Biochemist: The target is a DUF721 domain-containing protein from Alcaligenaceae, with this sequence: MKSHRNYRQPPTFHTAIEWLEQEQATGEVLQRARTILKLQPLLVSVLGTELTKQCLIINYTGGTLRLAVANNACAAKIKQLAPSMMRHLNKHGLALQNVELKVIRSTT

The starting minibinder has this sequence: SEAEELEPQLDEATELTDEAAQLPLPGKEQIYDLFGEFADAMQRRLRRAGAPESTRRRLRRRAERVLERMERIIAAN

In silico complex, binder last:
């Protein structure tokens, strides 16, 4: 019987993560979980709770923070905030050099 | 063995679950999704290594317990 992992998950964000991370090593998945635990509250402090609800941290590697965002409006706002976001996160000990955004929306 | 490498990772996932309880709901949901991805990747790794079915079942159950705890954490939000 297939796992019920897909019980009521939003298709857009979940599908995007599966597509991007297919066949990844177990250790890499755990490192991303650690990254979320450190980054999520910092994003809330910069973007606010509501905007942060509309994005997912895909990964943070090589100085690049990659975010999946729910729609174009959220992407535009985060693009405007990206320089401030990088400054804020780097003030809190990160070494961000770049932020990349990917709009992932349900089309079905 | 693959199982010997995966046991410490399952231990870490359990510890991270406790830390995830402090996140706002979107963060809890992200951690849950990542633990689902971990469980899937773990099973693929075990199958490709030819691990015995009993080993695969035992480790799957450990991962399911992590996911079940995350479900309770999300529900308690």
């Amino acid at each position: 019987m297939k796992s019920h992992r897909n019980y009521r998950q939003p298709p857009t964000f979940h599908t995007a993560i599966e597509w991007l991370e297919q066949e990844q090593a177990t250790g890499e998945v755990l490192q991303r979980a650690r990254t979320i635990l450190k980054l999520q509250p910092l994003l809330v402090s910069v973007l606010g709770t509501e905007l942060t609800k509309q994005c997912l941290i895909i990964n943070y590697t090589g100085g690049t923070l990659r975010l999946a965002v729910a729609n174009n409006a959220c992407a535009a706002k985060i693009k405007q905030l990206a320089p401030s976001m990088m400054r804020h996160l780097n003030k809190h000990g990160l070494a961000l050099q770049n932020v990349e955004l990917k709009v992932i929306r349900s089309t079905t | 063995s693959e199982a010997e490498e995966l046991e410490p990772q399952l231990d870490e996932a359990t510890e991270l679950t406790d830390e995830a309880a402090q996140l706002p709901l979107p963060g809890k949901e992200q951690i849950y999704d990542l633990f689902g991805e971990f469980a899937d990747a773990m099973q693929r790794r075990l199958r490709r290594a030819g691990a015995p079915e009993s080993t695969r079942r035992r480790l799957r159950r450990r991962a399911e317990r992590v996911l079940e705890r995350m479900e309770r954490i999300i529900a308690a939000n």

All structures and binding effects discussed here are computed predictions, not experimental findings.

The first variant is F38T. Phe38, in the binder's second helix, rests against target Thr26 and Leu30. Does the replacement tighten or loosen the modelled complex?

Structural biologist: It loosens the modelled complex, so the starting design remains the current lead. Thr38 only grazes target Thr26, Val29 and Leu30, and binder Leu6 and Gln9 stop packing against target Thr26. Threonine is probably too small and polar to replace the ring, despite new contacts elsewhere.

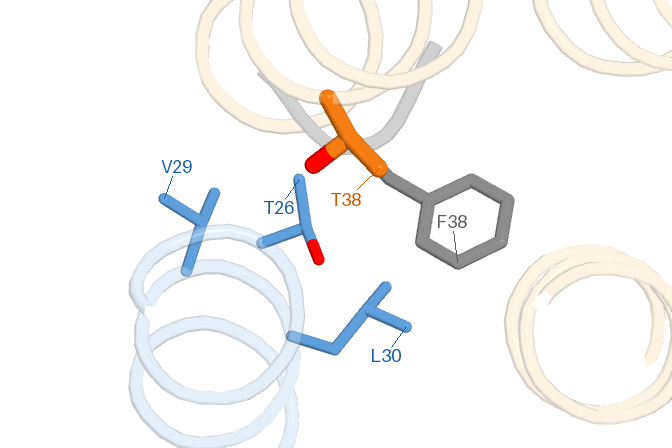
F38T, with the old side chain in gray, the new one in orange, and target Thr26, Val29 and Leu30 in blue. Here and below, any dashes link polar atoms that lie close in one sampled model; the text counts only contacts that most of the models share.

Biochemist: In the same helix, binder Ala41 just brushes target Gln24 and Thr26. Would A41L hurt the binder's grip?

Structural biologist: No, it is predicted to improve it, and this variant becomes the current lead. Leu41 settles against target Ala25. Binder Leu23 also meets target Ile36, and binder Gln30 hydrogen-bonds to the backbone of target Ile57. Leucine's longer reach may help, though the gain could also come from those distant adjustments.

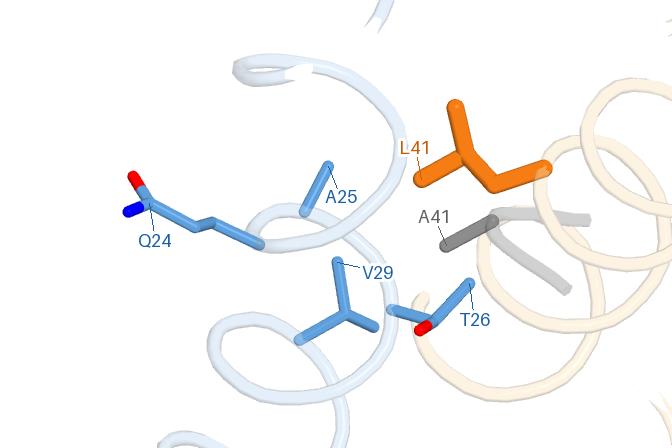
A41L beside target Gln24, Ala25, Thr26 and Val29.

Biochemist: Following L41Y, which replaces that leucine on target Ala25, how does the binder compare with the current lead?

Structural biologist: It is predicted to bind worse, so leucine stays. Tyr41 lies against target Thr26, which loses its hydrogen bonds from binder Gln9 and Arg45, and binder Leu23 leaves target Ile36. The bulky ring seems to disturb the polar contacts around that threonine.

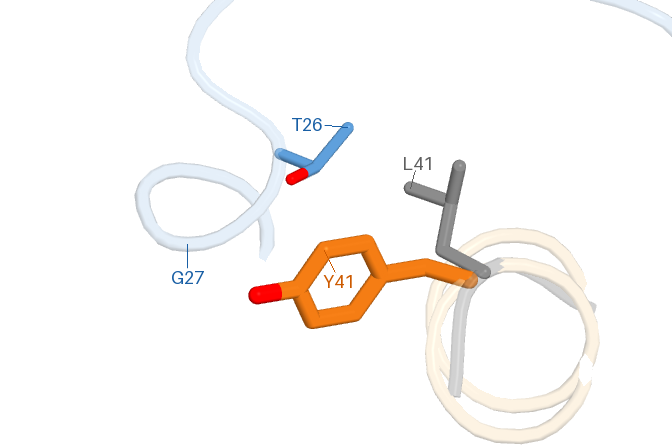
L41Y near target Thr26 and Gly27, with the old binder laid onto the new pose.

Biochemist: In the current lead, Arg48 of the binder's second helix hardly reaches target Trp19. Does R48A reduce the binder's hold?

Structural biologist: No, the computed hold is essentially unaffected, and the lead keeps arginine. Ala48 makes only glancing contact with target Arg8. The arginine's salt bridge to target Glu23 in the starting design is already absent from the lead, so there is probably little to lose.

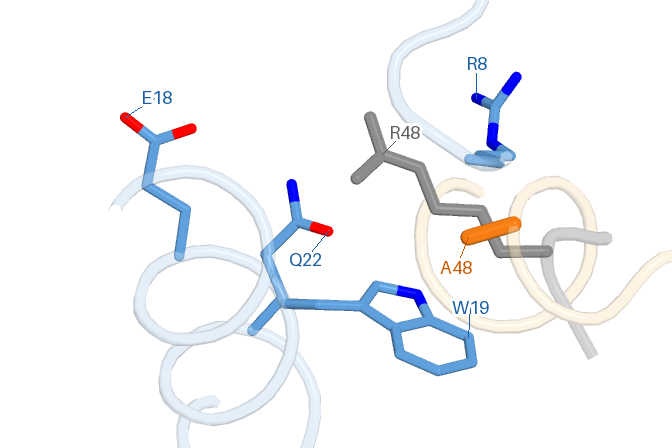
R48A with target Arg8, Glu18, Trp19 and Gln22.

Biochemist: Does R48V, replacing the same arginine near target Trp19, make this a weaker binder?

Structural biologist: Not weaker, just about equivalent in the prediction, and it isn't kept. The pose shifts, with Val48 against target His14 and Trp19, and binder Glu2, Glu5 and Leu6 also engaging that tryptophan. Meanwhile binder Leu6 leaves target Thr26, and binder Leu23 leaves target Ile36. The gains and losses may cancel.

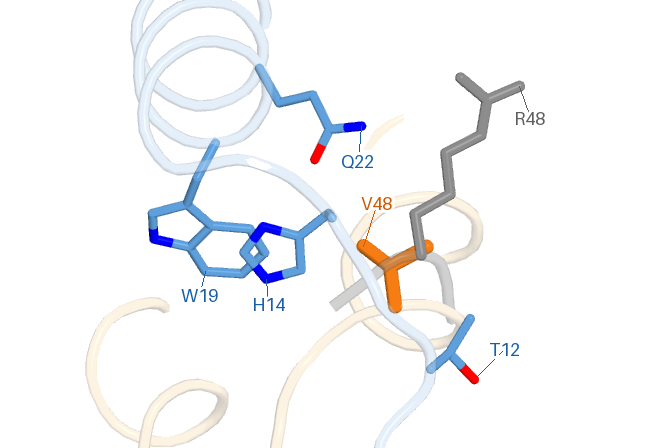
R48V overlaid in the new pose, with target Thr12, His14, Trp19 and Gln22.

Biochemist: Binder Pro24, in the loop between the first two helices, skims target Gln40, Lys53 and Cys55. Does P24I tighten or loosen the complex?

Structural biologist: It tightens the modelled complex greatly and joins A41L in the current lead. Ile24 nestles among target Gln40, Thr49, Thr52 and Lys53, and its backbone hydrogen-bonds to that glutamine. Binder Pro26 regains its starting contact with target Lys53, while binder Leu23 loses target Ile36. Isoleucine offers a larger nonpolar side chain and the backbone NH that proline lacks, and either or both could account for the gain.

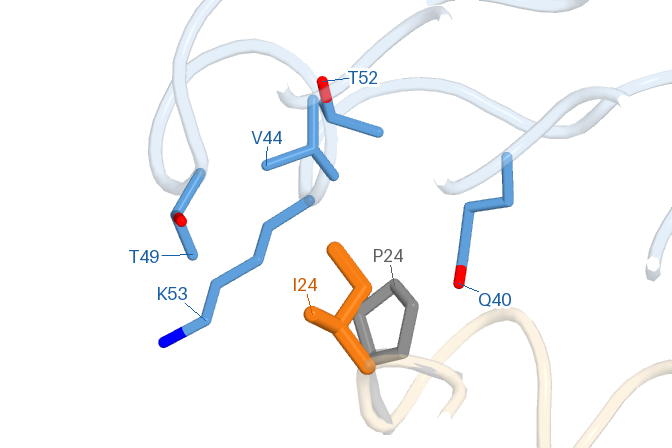
P24I overlaid in the new pose, with target Gln40, Val44, Thr49, Thr52 and Lys53.

Biochemist: L41A takes binder Leu41, which sits on target Ala25, back to alanine. Would that hurt the grip?

Structural biologist: No, predicted binding holds steady, although the lead retains leucine. Ala41 only brushes target Thr26. Leucine's earlier advantage apparently depends on context, perhaps mattering less once the loop is anchored.

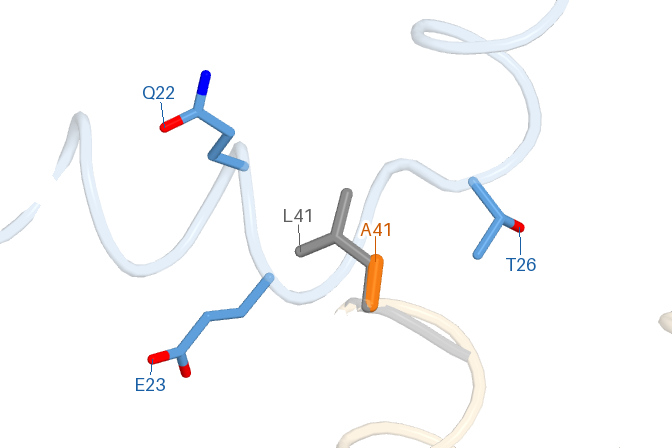
L41A overlaid in the new pose, with target Gln22, Glu23 and Thr26.

Biochemist: Glu12, in the binder's first helix, forms a salt bridge with target Arg34. After E12M, how does the binder compare with the current lead?

Structural biologist: It is expected to bind comparably, so glutamate stays. Met12 and binder Phe35 both come to rest on target Leu30. That nonpolar contact plausibly offsets the lost charge pair.

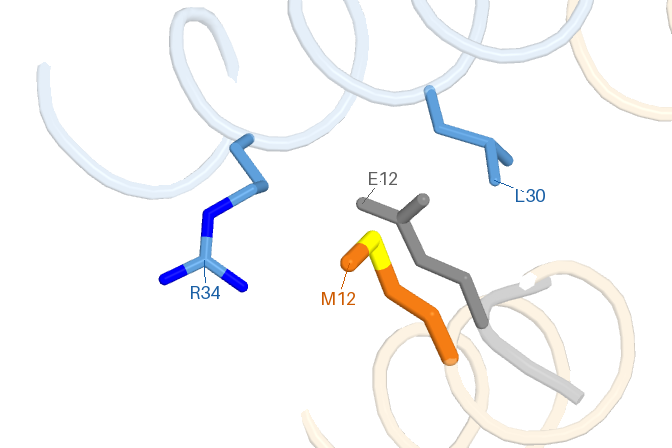
E12M beside target Leu30 and Arg34.

Biochemist: Next door, binder Ala13 has only a faint contact with target Leu30. Does A13G reduce the hold?

Structural biologist: Yes, the predicted hold is sharply reduced, and alanine stays. Gly13 has no lasting target contact, and the binder adopts a different pose. So faint a contact hardly explains the loss. More likely, flexible glycine destabilizes the first helix or its packing within the binder.

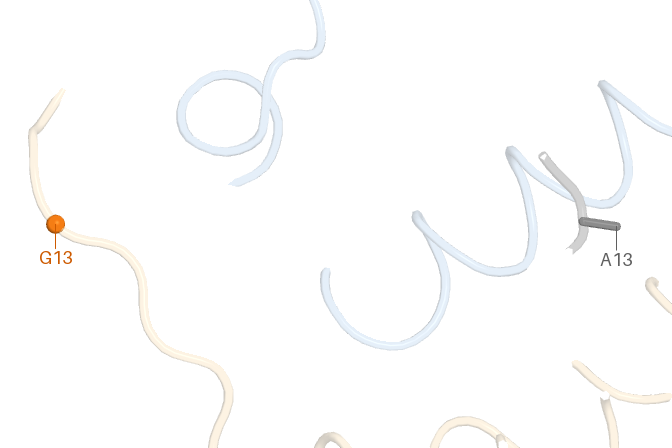
A13G overlaid in the new pose, with no target residue close enough to draw.

Biochemist: Does E12Y, replacing the binder glutamate paired with target Arg34, make a weaker binder?

Structural biologist: Not weaker, roughly equivalent in the model, so the lead is unchanged. Tyr12 and binder Phe35 lean on target Leu30. Target Arg34 loses its contact with binder Leu16 but forms a salt bridge with binder Glu19. As with methionine, one set of contacts seems to substitute for another.

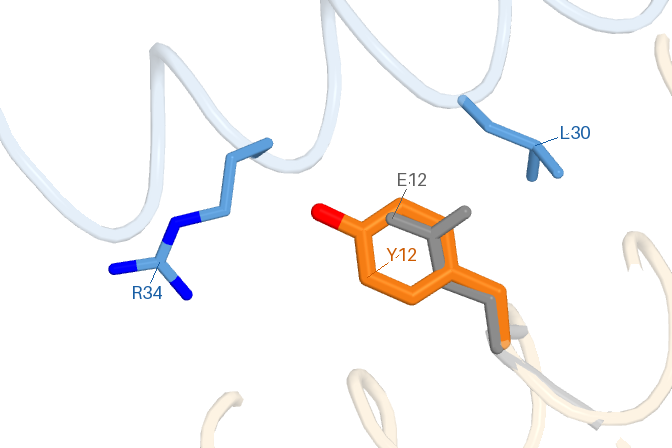
E12Y beside target Leu30 and Arg34.

Biochemist: Arg45, in the binder's second helix, hydrogen-bonds to target Thr26. Does R45N tighten or loosen the complex?

Structural biologist: Neither; the modelled complex is about as tight, and arginine stays. The shorter Asn45 scarcely reaches that threonine. The lost hydrogen bond appears to be worth little alone, perhaps because water can take its place.

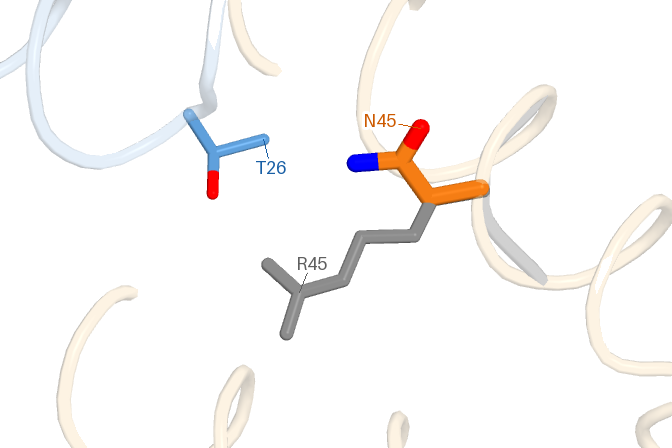
R45N overlaid in the new pose, with target Thr26.

Biochemist: Earlier in that helix, binder Gln30 lies against target Ile36 and Leu56 and hydrogen-bonds to the backbone of target Ile57. Would Q30V hurt the grip?

Structural biologist: Yes, it is predicted to weaken binding, so glutamine stays. Of those partners, Val30 keeps only Ile36, and a new contact between binder Arg48 and target Trp19 doesn't compensate. Reaching the target's strand probably takes glutamine's length, and valine has no amide to bond with it.

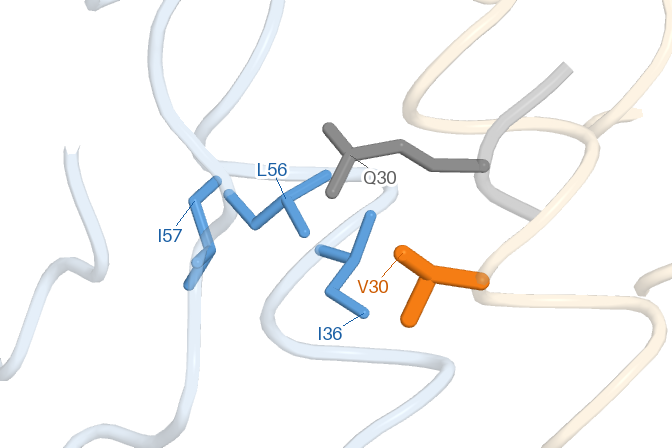
Q30V with target Ile36, Leu56 and Ile57.

Biochemist: Binder Arg48 has no persistent target contact in the current lead. Following R48L, how does the binder compare?

Structural biologist: It binds comparably in the prediction, and the replacement isn't carried forward. Leu48 finds no stable partner either. Together with alanine and valine, this suggests that the position contributes little.

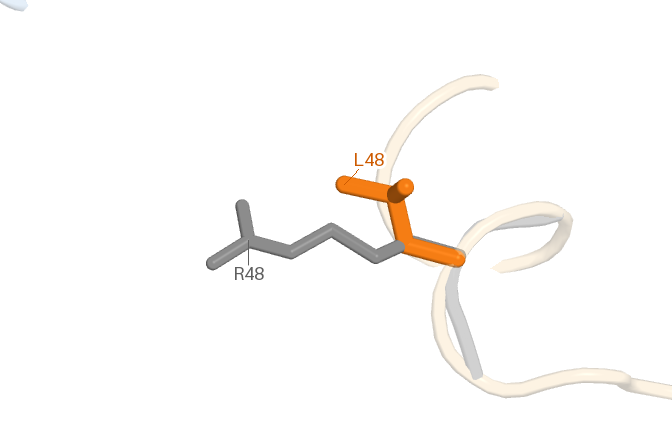
R48L overlaid in the new pose, with no target residue near enough to show.

Biochemist: Pro26, at the start of the binder's second helix, rests on target Lys53. Does P26D reduce the hold?

Structural biologist: Yes, the computed hold is reduced, so proline stays. Asp26 merely grazes target Gln40 and Lys53, forming no salt bridge despite the lysine's opposite charge. Proline's ring probably supplies both a packing surface and rigidity beside the loop.

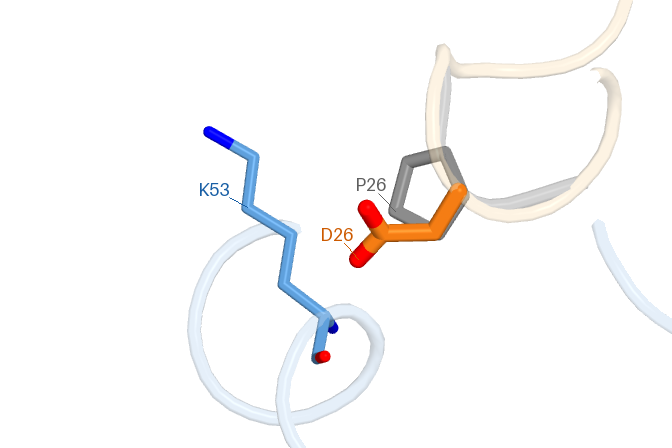
P26D overlaid in the new pose, with target Lys53.

Biochemist: Ile31, in the binder's second helix, contacts target Ala33 and Ile36. Does I31L make this a weaker binder?

Structural biologist: No, it is predicted to be about equivalent, and the lead keeps isoleucine. Leu31 retains both partners and adds target Leu37, while binder Leu23 picks up target Ile36. This nonpolar patch seems to accept either shape, with no clear reward for the added contacts.

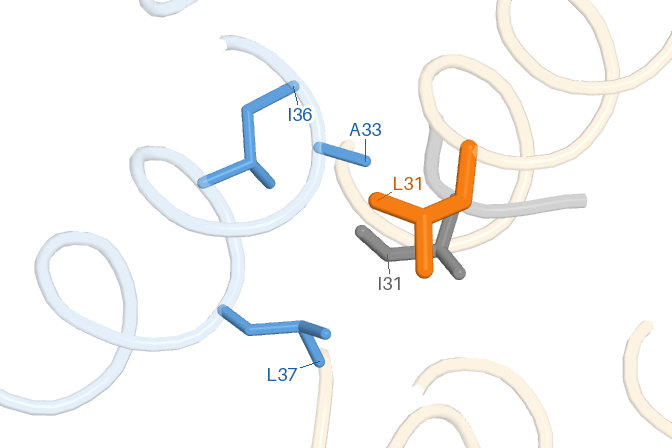
I31L with target Ala33, Ile36 and Leu37.

Biochemist: Glu5, in the binder's first helix, has no consistent partner on the target. Does E5K tighten or loosen the complex?

Structural biologist: Neither; modelled binding is essentially unchanged, and glutamate stays. Lys5 only just reaches target Glu23, probably too loosely for the charge reversal to matter.

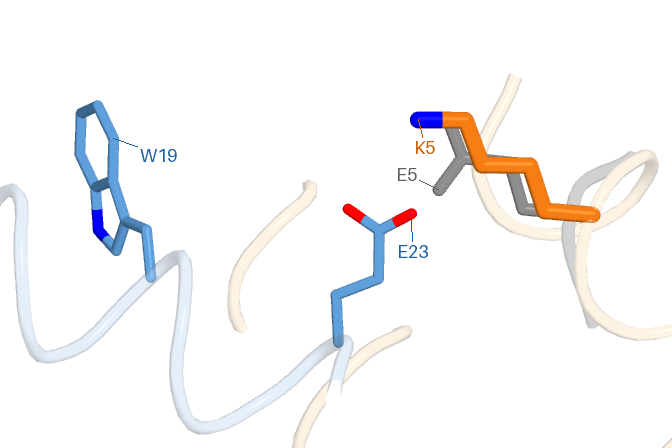
E5K near target Trp19 and Glu23.

Biochemist: Would E5R, at that same unengaged binder position, hurt the grip?

Structural biologist: No, binding is expected to hold steady, and the lead stays as it is. Arg5 does form a salt bridge with target Glu23. At the edge of an interface, such a pair may only repay the cost of shedding water and ordering the side chains.

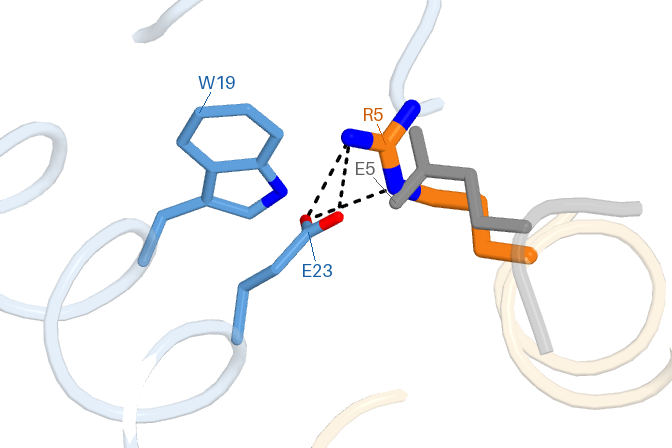
E5R near target Trp19 and Glu23.

Biochemist: Ala20, late in the binder's first helix, lightly touches target Leu37. Following A20R, how does the binder compare with the current lead?

Structural biologist: It is predicted to bind worse, so alanine stays. Arg20 still only skims that leucine, while binder Gln22 gains contact with target Pro41 and binder Leu23 with target Ile36. These contacts don't explain the loss.

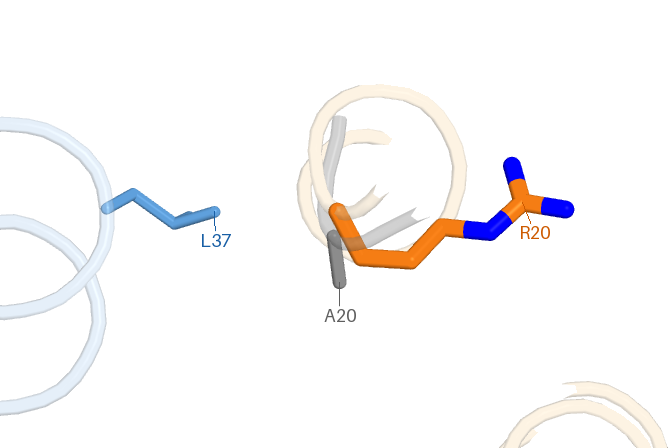
A20R beside target Leu37.

Biochemist: Which design is best overall?

Structural biologist: The one carrying A41L and P24I, which has a confidently modelled interface and is predicted to bind far better than the start. Its sequence is: SEAEELEPQLDEATELTDEAAQLILPGKEQIYDLFGEFADLMQRRLRRAGAPESTRRRLRRRAERVLERMERIIAAN

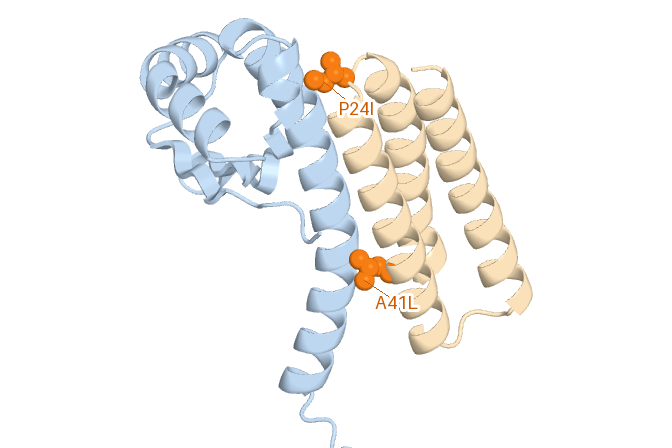
The whole final complex, with the target in pale blue, the binder in pale orange, and the side chains from A41L and P24I as orange spheres.

Biochemist: What does this target want from a binder?

Structural biologist: The predictions favor a largely nonpolar face against the target's helical stretch from Ala25 to Leu37, supplied by binder Leu6, Leu16, Leu23, Ile31, Leu34 and Phe38, with binder Gln9 hydrogen-bonding to target Thr26. Of these, only positions 31 and 38 are probed by variants: the first accepts isoleucine or leucine, and the second prefers phenylalanine to threonine.

The largest predicted gain comes from isoleucine at binder position 24, with its side chain among target Gln40, Thr49, Thr52 and Lys53 and its backbone available for hydrogen bonding. Nearby on the binder, the predictions favor proline at 26 and a long, polar glutamine at 30 to reach the target's strand. Leucine at 41 helps before that loop replacement but seems dispensable afterward.

Binder positions 5, 12, 45 and 48 tolerate the replacements tried, and adding or removing a salt bridge there changes little. The predictions argue against threonine at 38, tyrosine at 41, valine at 30, aspartate at 26, arginine at 20 and, most strongly, glycine at 13, where a residue that scarcely meets the target may keep the binding helix in shape.